# Mutating a nanobody against the ribonuclease P protein

The target is the protein component of bacterial ribonuclease P.

Target sequence: MSPLSWPRSRRLLASSRFTACYEQGRKFYTRHFVLFVLSRVDAGEGLRLGLTVSRKVGRAVRRNRIRRVLREFFRLHQEDIDRPFDIVVVPKRNLDPKTVDLALVEQEFPPVLSRVLREAPAAAHHERP

Starting nanobody, numbered sequentially along the chain: EVQLVESGGGLVQAGGSLRLSCAASGFDPYLSFTGWYRQAPGKQRVVVASIREDGNTDYSNSVKGRFTISRDNAKNTVYLQMNSLKPEDTAVYYCAKFVLTETGDDFSYYKYWGQGTQVTVSS

Here is the predicted structure of the unmutated complex.
Amino acid sequence: MSPLSWPRSRRLLASSRFTACYEQGRKFYTRHFVLFVLSRVDAGEGLRLGLTVSRKVGRAVRRNRIRRVLREFFRLHQEDIDRPFDIVVVPKRNLDPKTVDLALVEQEFPPVLSRVLREAPAAAHHERP
Amino acid sequence: EVQLVESGGGLVQAGGSLRLSCAASGFDPYLSFTGWYRQAPGKQRVVVASIREDGNTDYSNSVKGRFTISRDNAKNTVYLQMNSLKPEDTAVYYCAKFVLTETGDDFSYYKYWGQGTQVTVSS
């Protein structure tokens, strides 16, 4: 098994977690994306990622490609953001879906993730409720 | 003006079925996300079922297998089919819509609630 696997535990699956991120999370912007970041205080470890791509962005094939590229980026960089965050990533309306590839995401996300790590400090004694 | 109207509640015997509807008007959000919630007397409002922008659905454990959420995008309506109803399903059922709207270069998140519809399941 690759050390860069992306198990189900890294995926934000429940609708209540998505709405918690939108309602209570802090917004961080890249040029073409918004990240809703919510620090967890429960027993869960590490990052959980949710991806929401509006039907207004394009057809299903385009939306699925965007999701795949974003998952691949987070899979490759998961050790850099090994904090108990729930993060939902939403493409902004100014994103041209035809341009999305790993290079675009590699350019936009590292600076914003550095901001997330600085500005969303760990809970006291990290990940422990 | 954004409006959510629930319908389909009522009194039904245990084991029966009801179908709730949540019709939305005045909406054109960038993202939307719809849920059904219920509040039994003296209890907090809790989520029952939800449907996300991409069509993925979630259910509380107490209704899984008995309730089905679905949507008709052309009618801007979300449904909750409730089968095998039990007295403990008695509650006011609320439709809620969570939307992300775009204003300039920013996104704003709004939560809208319907008025509620009473479901009573008799023994």
């Amino acid at each position: 098994m690759s050390p860069l696997s992306w198990p189900r535990s890294r995926r934000l699956l429940a609708s209540s977690r998505f709405t918690a991120c939108y309602e209570q999370g802090r917004k961080f912007y890249t040029r073409h994306f918004v990240l809703f970041v919510l620090s967890r205080v429960d027993a869960g470890e590490g990052l959980r990622l949710g991806l929401t791509v509006s039907r207004k962005v394009g057809r299903a094939v385009r939306r699925n490609r965007i999701r795949r590229v974003l998952r691949e980026f987070f899979r490759l960089h998961q050790e850099d953001i090994d904090r108990p965050f729930d993060i939902v990533v939403v493409p902004k309306r100014n994103l041209d879906p035809k341009t999305v590839d790993l290079a675009l995401v590699e350019q936009e996300f590292p600076p914003v993730l550095s901001r997330v790590l600085r500005e969303a400090p760990a809970a006291a004694h990290h990940e422990r409720p | 003006e954004v409006q959510l109207v629930e319908s389909g509640g009522g009194l039904v015997q245990a084991g029966g079925s009801l179908r709730l509807s949540c019709a939305a008007s005045g909406f054109d959000p960038y993202l939307s996300f719809t849920g059904w919630y219920r509040q039994a007397p003296g209890k907090q409002r809790v989520v029952v079922a939800s449907i996300r922008e991409d069509g993925n659905t979630d259910y509380s454990n107490s209704v899984k297998g008995r309730f089905t959420i679905s949507r008709d995008n052309a009618k801007n309506t979300v449904y909750l089919q409730m089968n095998s109803l039990k007295p403990e399903d008695t509650a006011v059922y609320y439709c809620a819509k969570f939307v992300l709207t775009e204003t300039g270069d920013d996104f704003s998140y709004y939560k809208y609630w319907g008025q509620g519809t009473q479901v009573t399941v008799s023994s």

Every structure and binding outcome here comes from computation rather than measurement.

## D105V

How does D105V change binding to the target?

Prediction: It leaves binding about as it is. In the binder's CDR3 loop, Asp105 only grazes the target's Tyr29 and Lys92, and valine just brushes Tyr29. So marginal a position seems to have little use for its charge. The starting design remains the incumbent, the best so far.

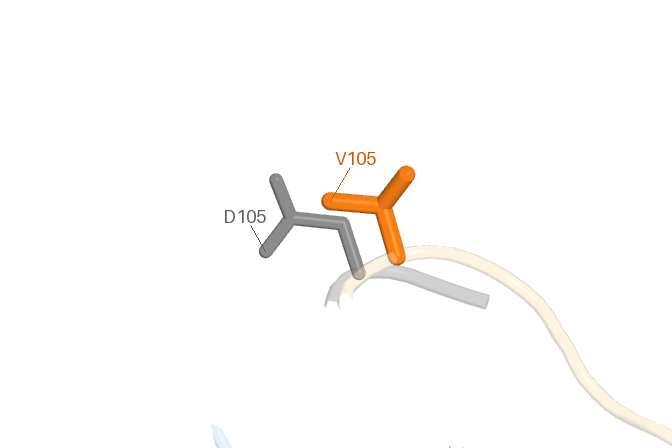
D105V, with the old side chain gray and the new one orange; target residues, blue in these close-ups, are too distant to appear here. Each close-up shows one of several predicted models, with close polar atoms joined by dashes; only those that persist from model to model count as bonds in the text.

## E53K

What's the verdict on E53K?

Prediction: Strongly unfavourable, with much weaker binding expected. Glu53 in CDR2 rests against the target's Ser54 and holds Arg55 through a salt bridge and a hydrogen bond to its backbone.

The lysine variant cannot be placed reliably on the target, so its contacts are unknown. A likely explanation is that attraction to the target's Arg55 becomes repulsion, in a spot where the binder's Arg71 already adds positive charge. Glu53 stays.

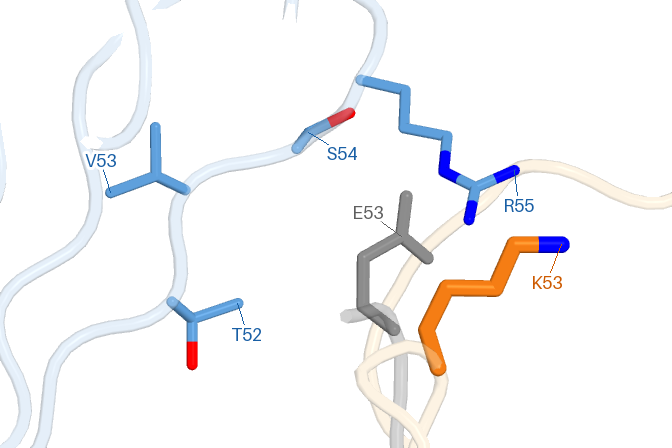
E53K beside the target's Thr52, Val53, Ser54 and Arg55.

## E102D

Can the E102D variant out-bind the incumbent?

Prediction: No, it ties. Glu102 in CDR3 lies against the target's Arg93 and forms a salt bridge with it. Aspartate, one carbon shorter, hydrogen-bonds to that arginine's backbone instead. The new contact may offset the lost ones, and the incumbent stands.

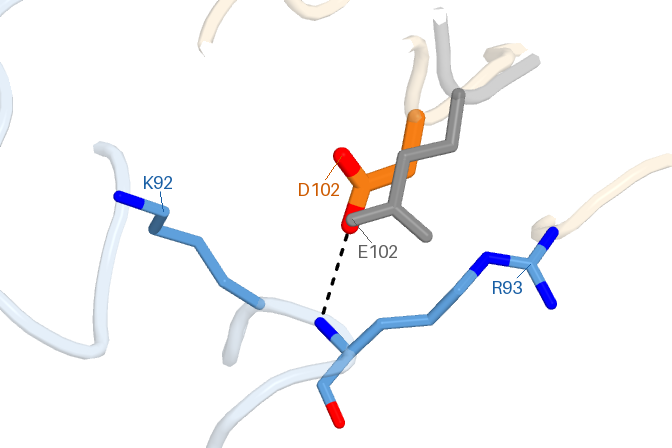
E102D with the target's Lys92 and Arg93.

## R52L

Say we put R52L into the binder. Gain, loss, or no real change in binding?

Prediction: No real change. Arg52 in CDR2 hydrogen-bonds to the target's Ser15 and the backbone of Leu13, while packing against Ser15 and Phe18. Leucine gives up the hydrogen bonds but preserves the packing, which suggests that covering this patch matters more than carrying a charge. The mutation is not kept.

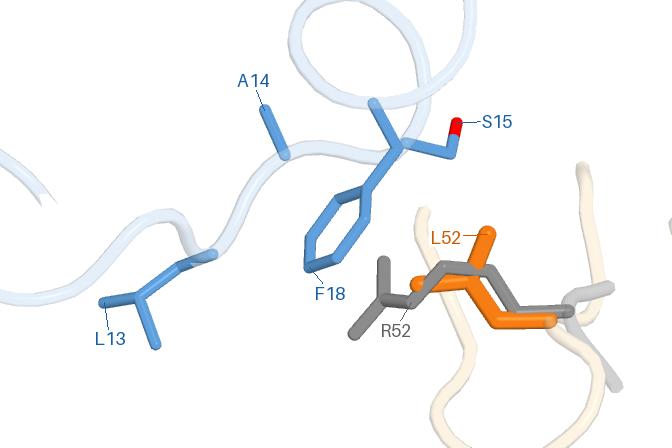
R52L alongside the target's Leu13, Ala14, Ser15 and Phe18.

## D28E

What does D28E do to binding?

Prediction: It makes little difference. Asp28 in CDR1 forms a salt bridge with the target's Lys56, whereas the longer glutamate makes only glancing contact. That pairing apparently contributes little, as is common for salt bridges that compete with water. Asp28 remains.

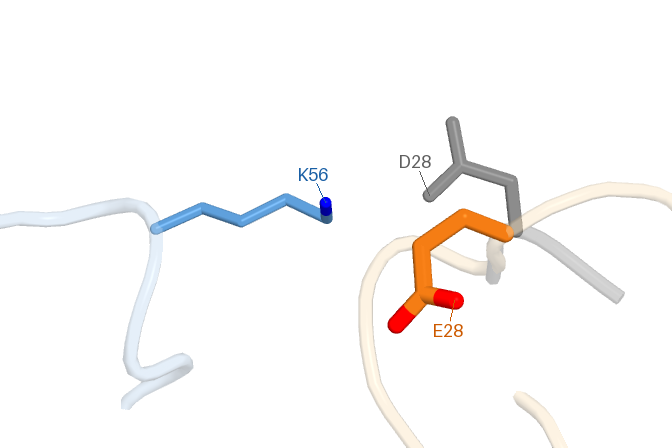
D28E next to the target's Lys56.

## L31Y/Y109F

What's the verdict on L31Y and Y109F together?

Prediction: Favourable, as modelled binding improves. Leu31 in CDR1 touches the target's Thr52, Ser54 and Val90, and tyrosine retains only Thr52. In CDR3, removing the hydroxyl from Tyr109 leaves a ring that still lies against the target's Tyr22 and Glu23 and now meets Thr19 on the same helix.

Elsewhere, the backbone of the binder's Pro29 gains a hydrogen bond to the target's Lys56, while the binder's Tyr30 and Glu53 lose some contacts. These mixed changes do not reveal which mutation is responsible. Both pass into the new incumbent.

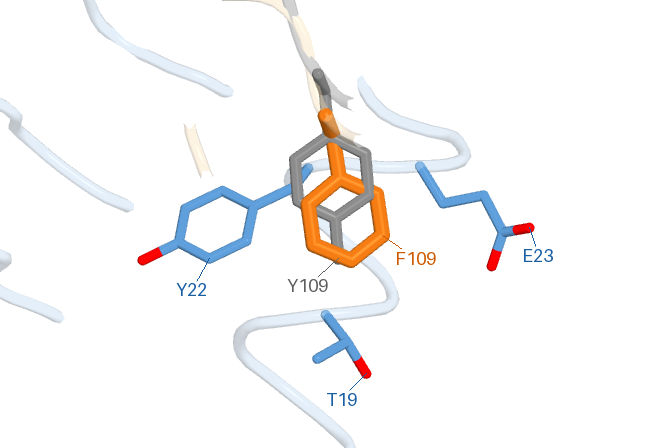
The Y109F mutation of L31Y/Y109F, with the target's Thr19, Tyr22 and Glu23.

## Y31I

Can the Y31I variant out-bind this incumbent?

Prediction: Yes, it can. Where the binder's Tyr31 meets only the target's Thr52, isoleucine reaches Ser54 and Val90 as well. Its neighbour Tyr30 gains contacts with the target's Lys56 and Arg93, although the binder's Pro29 loses its hydrogen bond.

A compact, branched hydrophobic side chain probably fits this strand surface better than a large ring does. Ile31 is carried forward with Phe109.

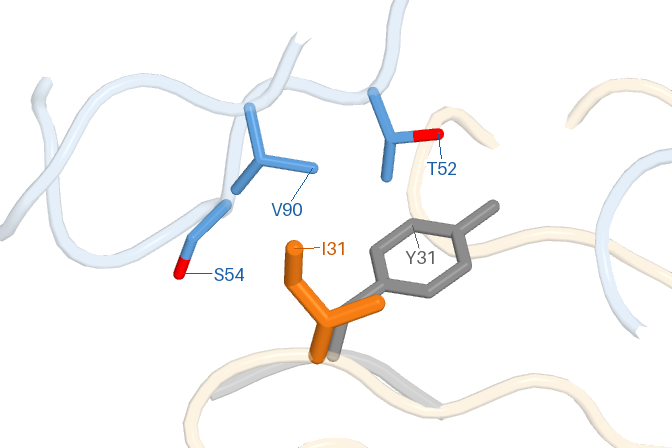
Y31I against the target's Thr52, Ser54 and Val90.

## F33I

Suppose we add F33I. Does binding gain, lose or hold steady?

Prediction: It gains. Phe33 in CDR1 sits against the target's Ser15 and Thr19, while isoleucine contacts Tyr22, further along the helix. The binder's Ile31 now reaches Tyr22 too.

Removing the bulky phenyl ring may let both isoleucines settle against the target's tyrosine, a good partner for aliphatic side chains. Ile33 joins Ile31 and Phe109 in the incumbent.

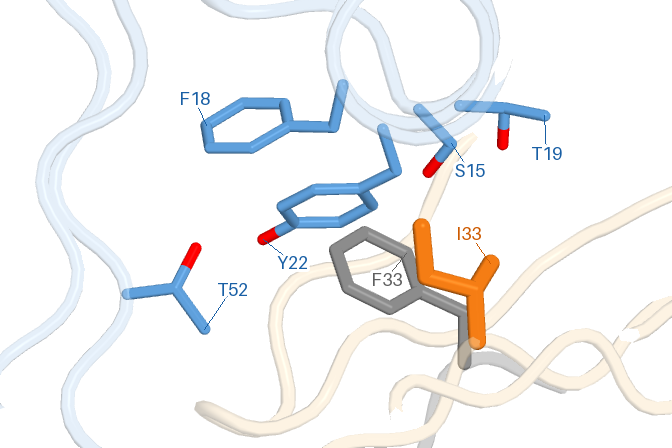
F33I among the target's Ser15, Phe18, Thr19, Tyr22 and Thr52.

## R52L/D105T

How does the pair R52L/D105T affect binding?

Prediction: It leaves binding much the same. The binder's Leu52 again drops arginine's hydrogen bonds while staying against the target's Ser15 and Phe18, and the binder's Ile33 picks up contact with Phe18. Thr105, like the aspartate it replaces, merely skims the target's Tyr29. This agrees with the earlier ties at both positions, and neither mutation is adopted.

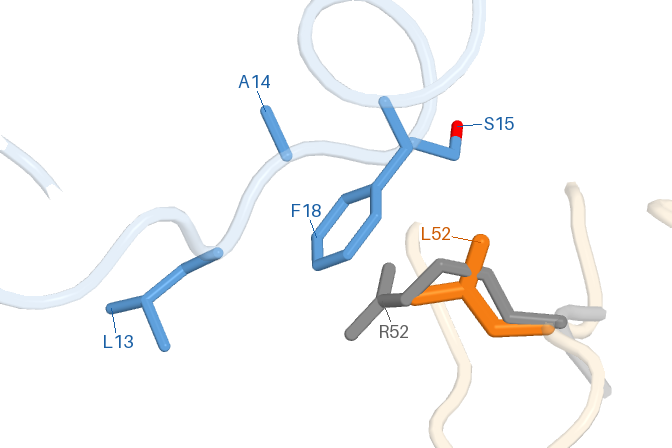
The R52L mutation of R52L/D105T, with the target's Leu13, Ala14, Ser15 and Phe18.

## D58G

Where does the verdict fall on D58G?

Prediction: Neutral, with computed binding essentially unchanged. Asp58 in CDR2 leans on the target's Ala14 and Ser15, hydrogen-bonding to the serine's backbone and side chain. Glycine makes no lasting contact, and the binder's Arg52 also loses its hydrogen bond to Ser15.

The contacts do not explain why this costs so little. Polar bonds may only just repay the cost of shedding water. The incumbent keeps Asp58.

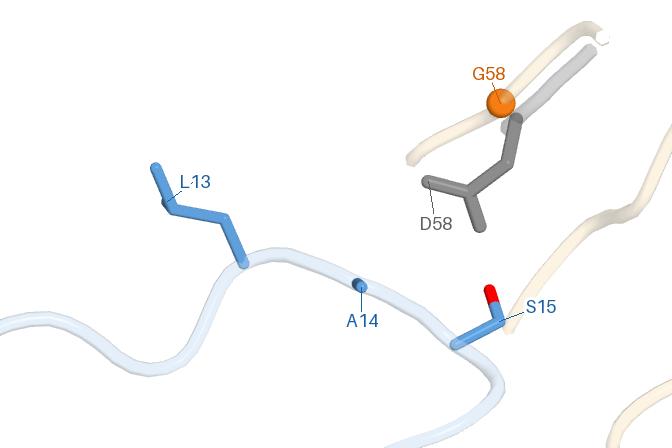
D58G near the target's Leu13, Ala14 and Ser15.

## K111R

Can K111R beat the incumbent?

Prediction: No, the two are level. Lys111 in CDR3 forms a salt bridge with the target's Glu23, and arginine does the same, so either positive side chain appears to serve. The binder's Ser50 loses its hydrogen bond to the target's Ser15 without evident penalty. Lys111 stays.

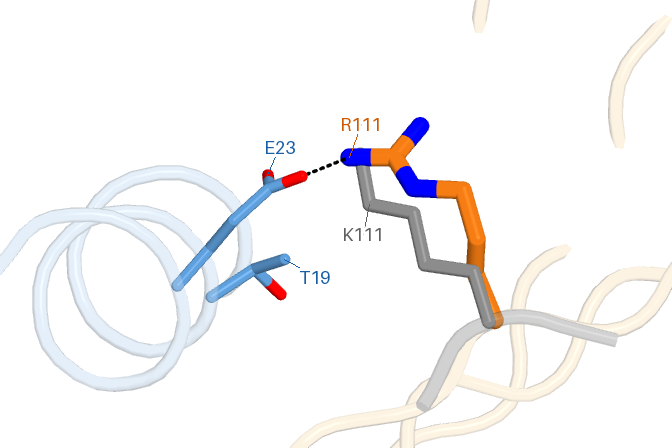
K111R with the target's Thr19 and Glu23.

## R52N/F109Y

Say we combine R52N with F109Y. Gain, loss, or no real change?

Prediction: Loss. The binder's Asn52 hardly reaches the target's Ser15, giving up both arginine's hydrogen bonds and its packing against Ser15 and Phe18. Tyr109 keeps the target's Tyr22 and Glu23 but loses Thr19, and the binder's Ile33 parts from Tyr22.

New salt bridges from the binder's Asp54 to the target's Arg63 and Arg67 evidently do not compensate. This variant alone cannot assign the blame to either mutation, and both are set aside.

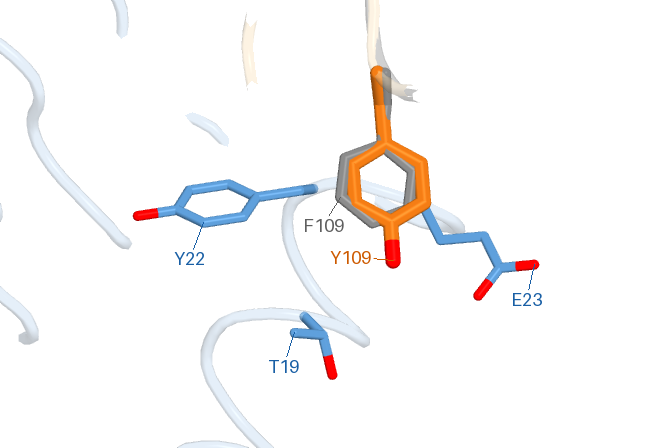
The F109Y mutation of R52N/F109Y, with the target's Thr19, Tyr22 and Glu23.

## R52S

How does R52S change binding?

Prediction: It erodes binding. Serine holds none of arginine's contacts with the target's Leu13, Ser15 and Phe18. The binder's Asp58 also loses its hydrogen bonds to Ser15, while its Asp54 gains a salt bridge to the target's Arg67.

Since leucine is tolerated here, the likeliest problem is a side chain too small to cover the target's Ser15 and Phe18. Arg52 is retained.

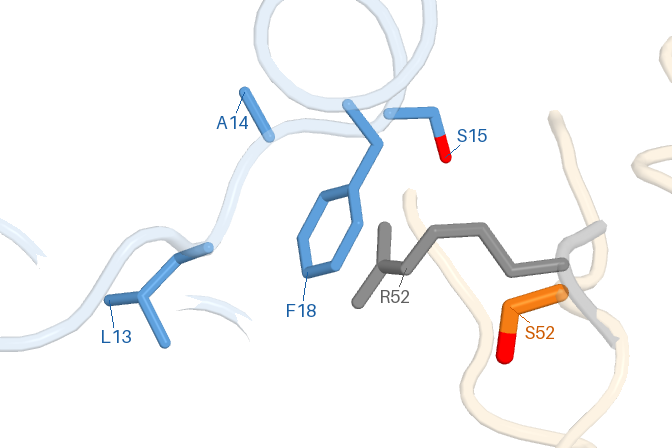
R52S beside the target's Leu13, Ala14, Ser15 and Phe18.

## F109Y

What's the verdict on F109Y alone?

Prediction: Neutral, with binding expected to stay about the same. Tyrosine keeps the ring's contacts with the target's Tyr22 and Glu23 but loses Thr19, and the binder's Ile33 again leaves Tyr22.

The tie points to R52N as the main liability in R52N/F109Y. It also cautions against crediting Y109F for the gain with L31Y/Y109F, though the surrounding residues have since changed. Phe109 stays.

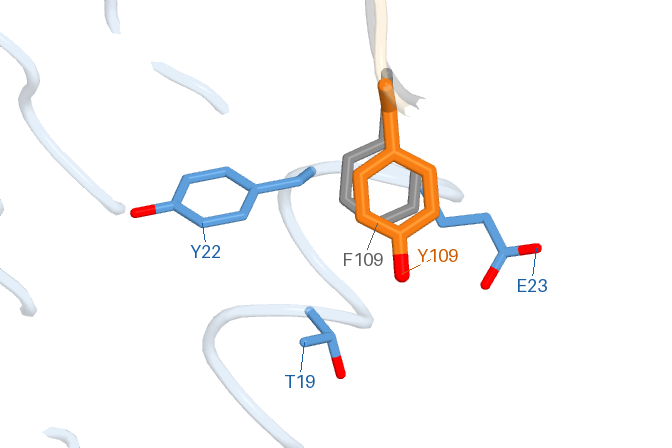
F109Y along the target's Thr19, Tyr22 and Glu23.

## P29A/S50N

Can the P29A/S50N variant out-bind the incumbent?

Prediction: No, it draws. Pro29 in CDR1 scarcely meets the target's Lys56, while alanine, which has the backbone NH that proline lacks, makes a backbone hydrogen bond to it. In CDR2, Asn50 trades serine's hydrogen bond to the target's Ser15 for packing against it. The effects may be small or may cancel, and neither mutation is kept.

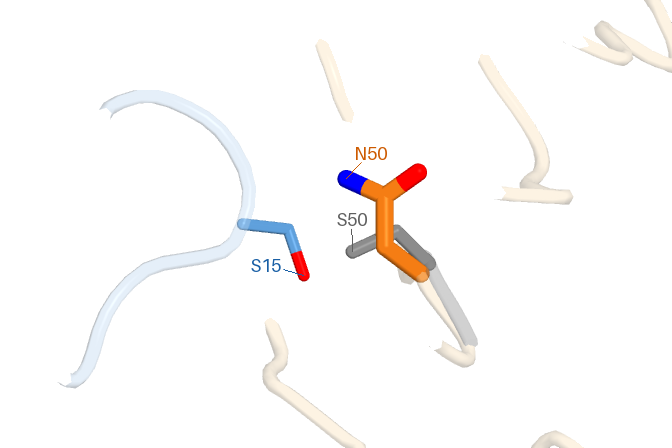
The S50N mutation of P29A/S50N, with the target's Ser15.

## L31I/F33I/Y109F: what the target wants

The best design overall carries L31I/F33I/Y109F. It is predicted to bind far better than the start, with a confidently modelled interface.

Final sequence: EVQLVESGGGLVQAGGSLRLSCAASGFDPYISITGWYRQAPGKQRVVVASIREDGNTDYSNSVKGRFTISRDNAKNTVYLQMNSLKPEDTAVYYCAKFVLTETGDDFSFYKYWGQGTQVTVSS

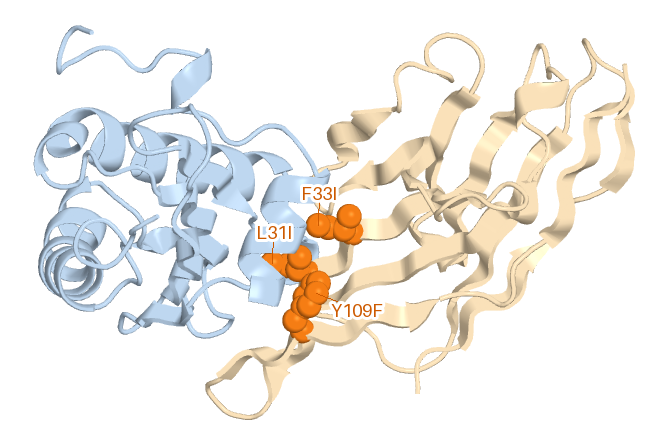
The final complex, with the target pale blue, the binder pale orange and side chains that differ from the start as orange spheres.

The predictions favor compact hydrophobic side chains in CDR1. Isoleucine is preferred to tyrosine at binder position 31, facing the target's Tyr22, Thr52, Ser54 and Val90, and to phenylalanine at 33, facing Tyr22. At binder position 109, either phenylalanine or tyrosine suits the target's helix. The binder's Tyr30, Phe98, Leu100, Asp106 and Phe107 also line the interface, but their preferences are untested.

In CDR2, the predictions favor glutamate at 53, paired with the target's Arg55, and a side chain at 52 that covers the target's Ser15 and Phe18, as arginine and leucine do. Binder positions 28, 58, 102, 105 and 111 tolerate the substitutions tried. The changes they argue against most are a positive charge at 53 and a short polar side chain at 52.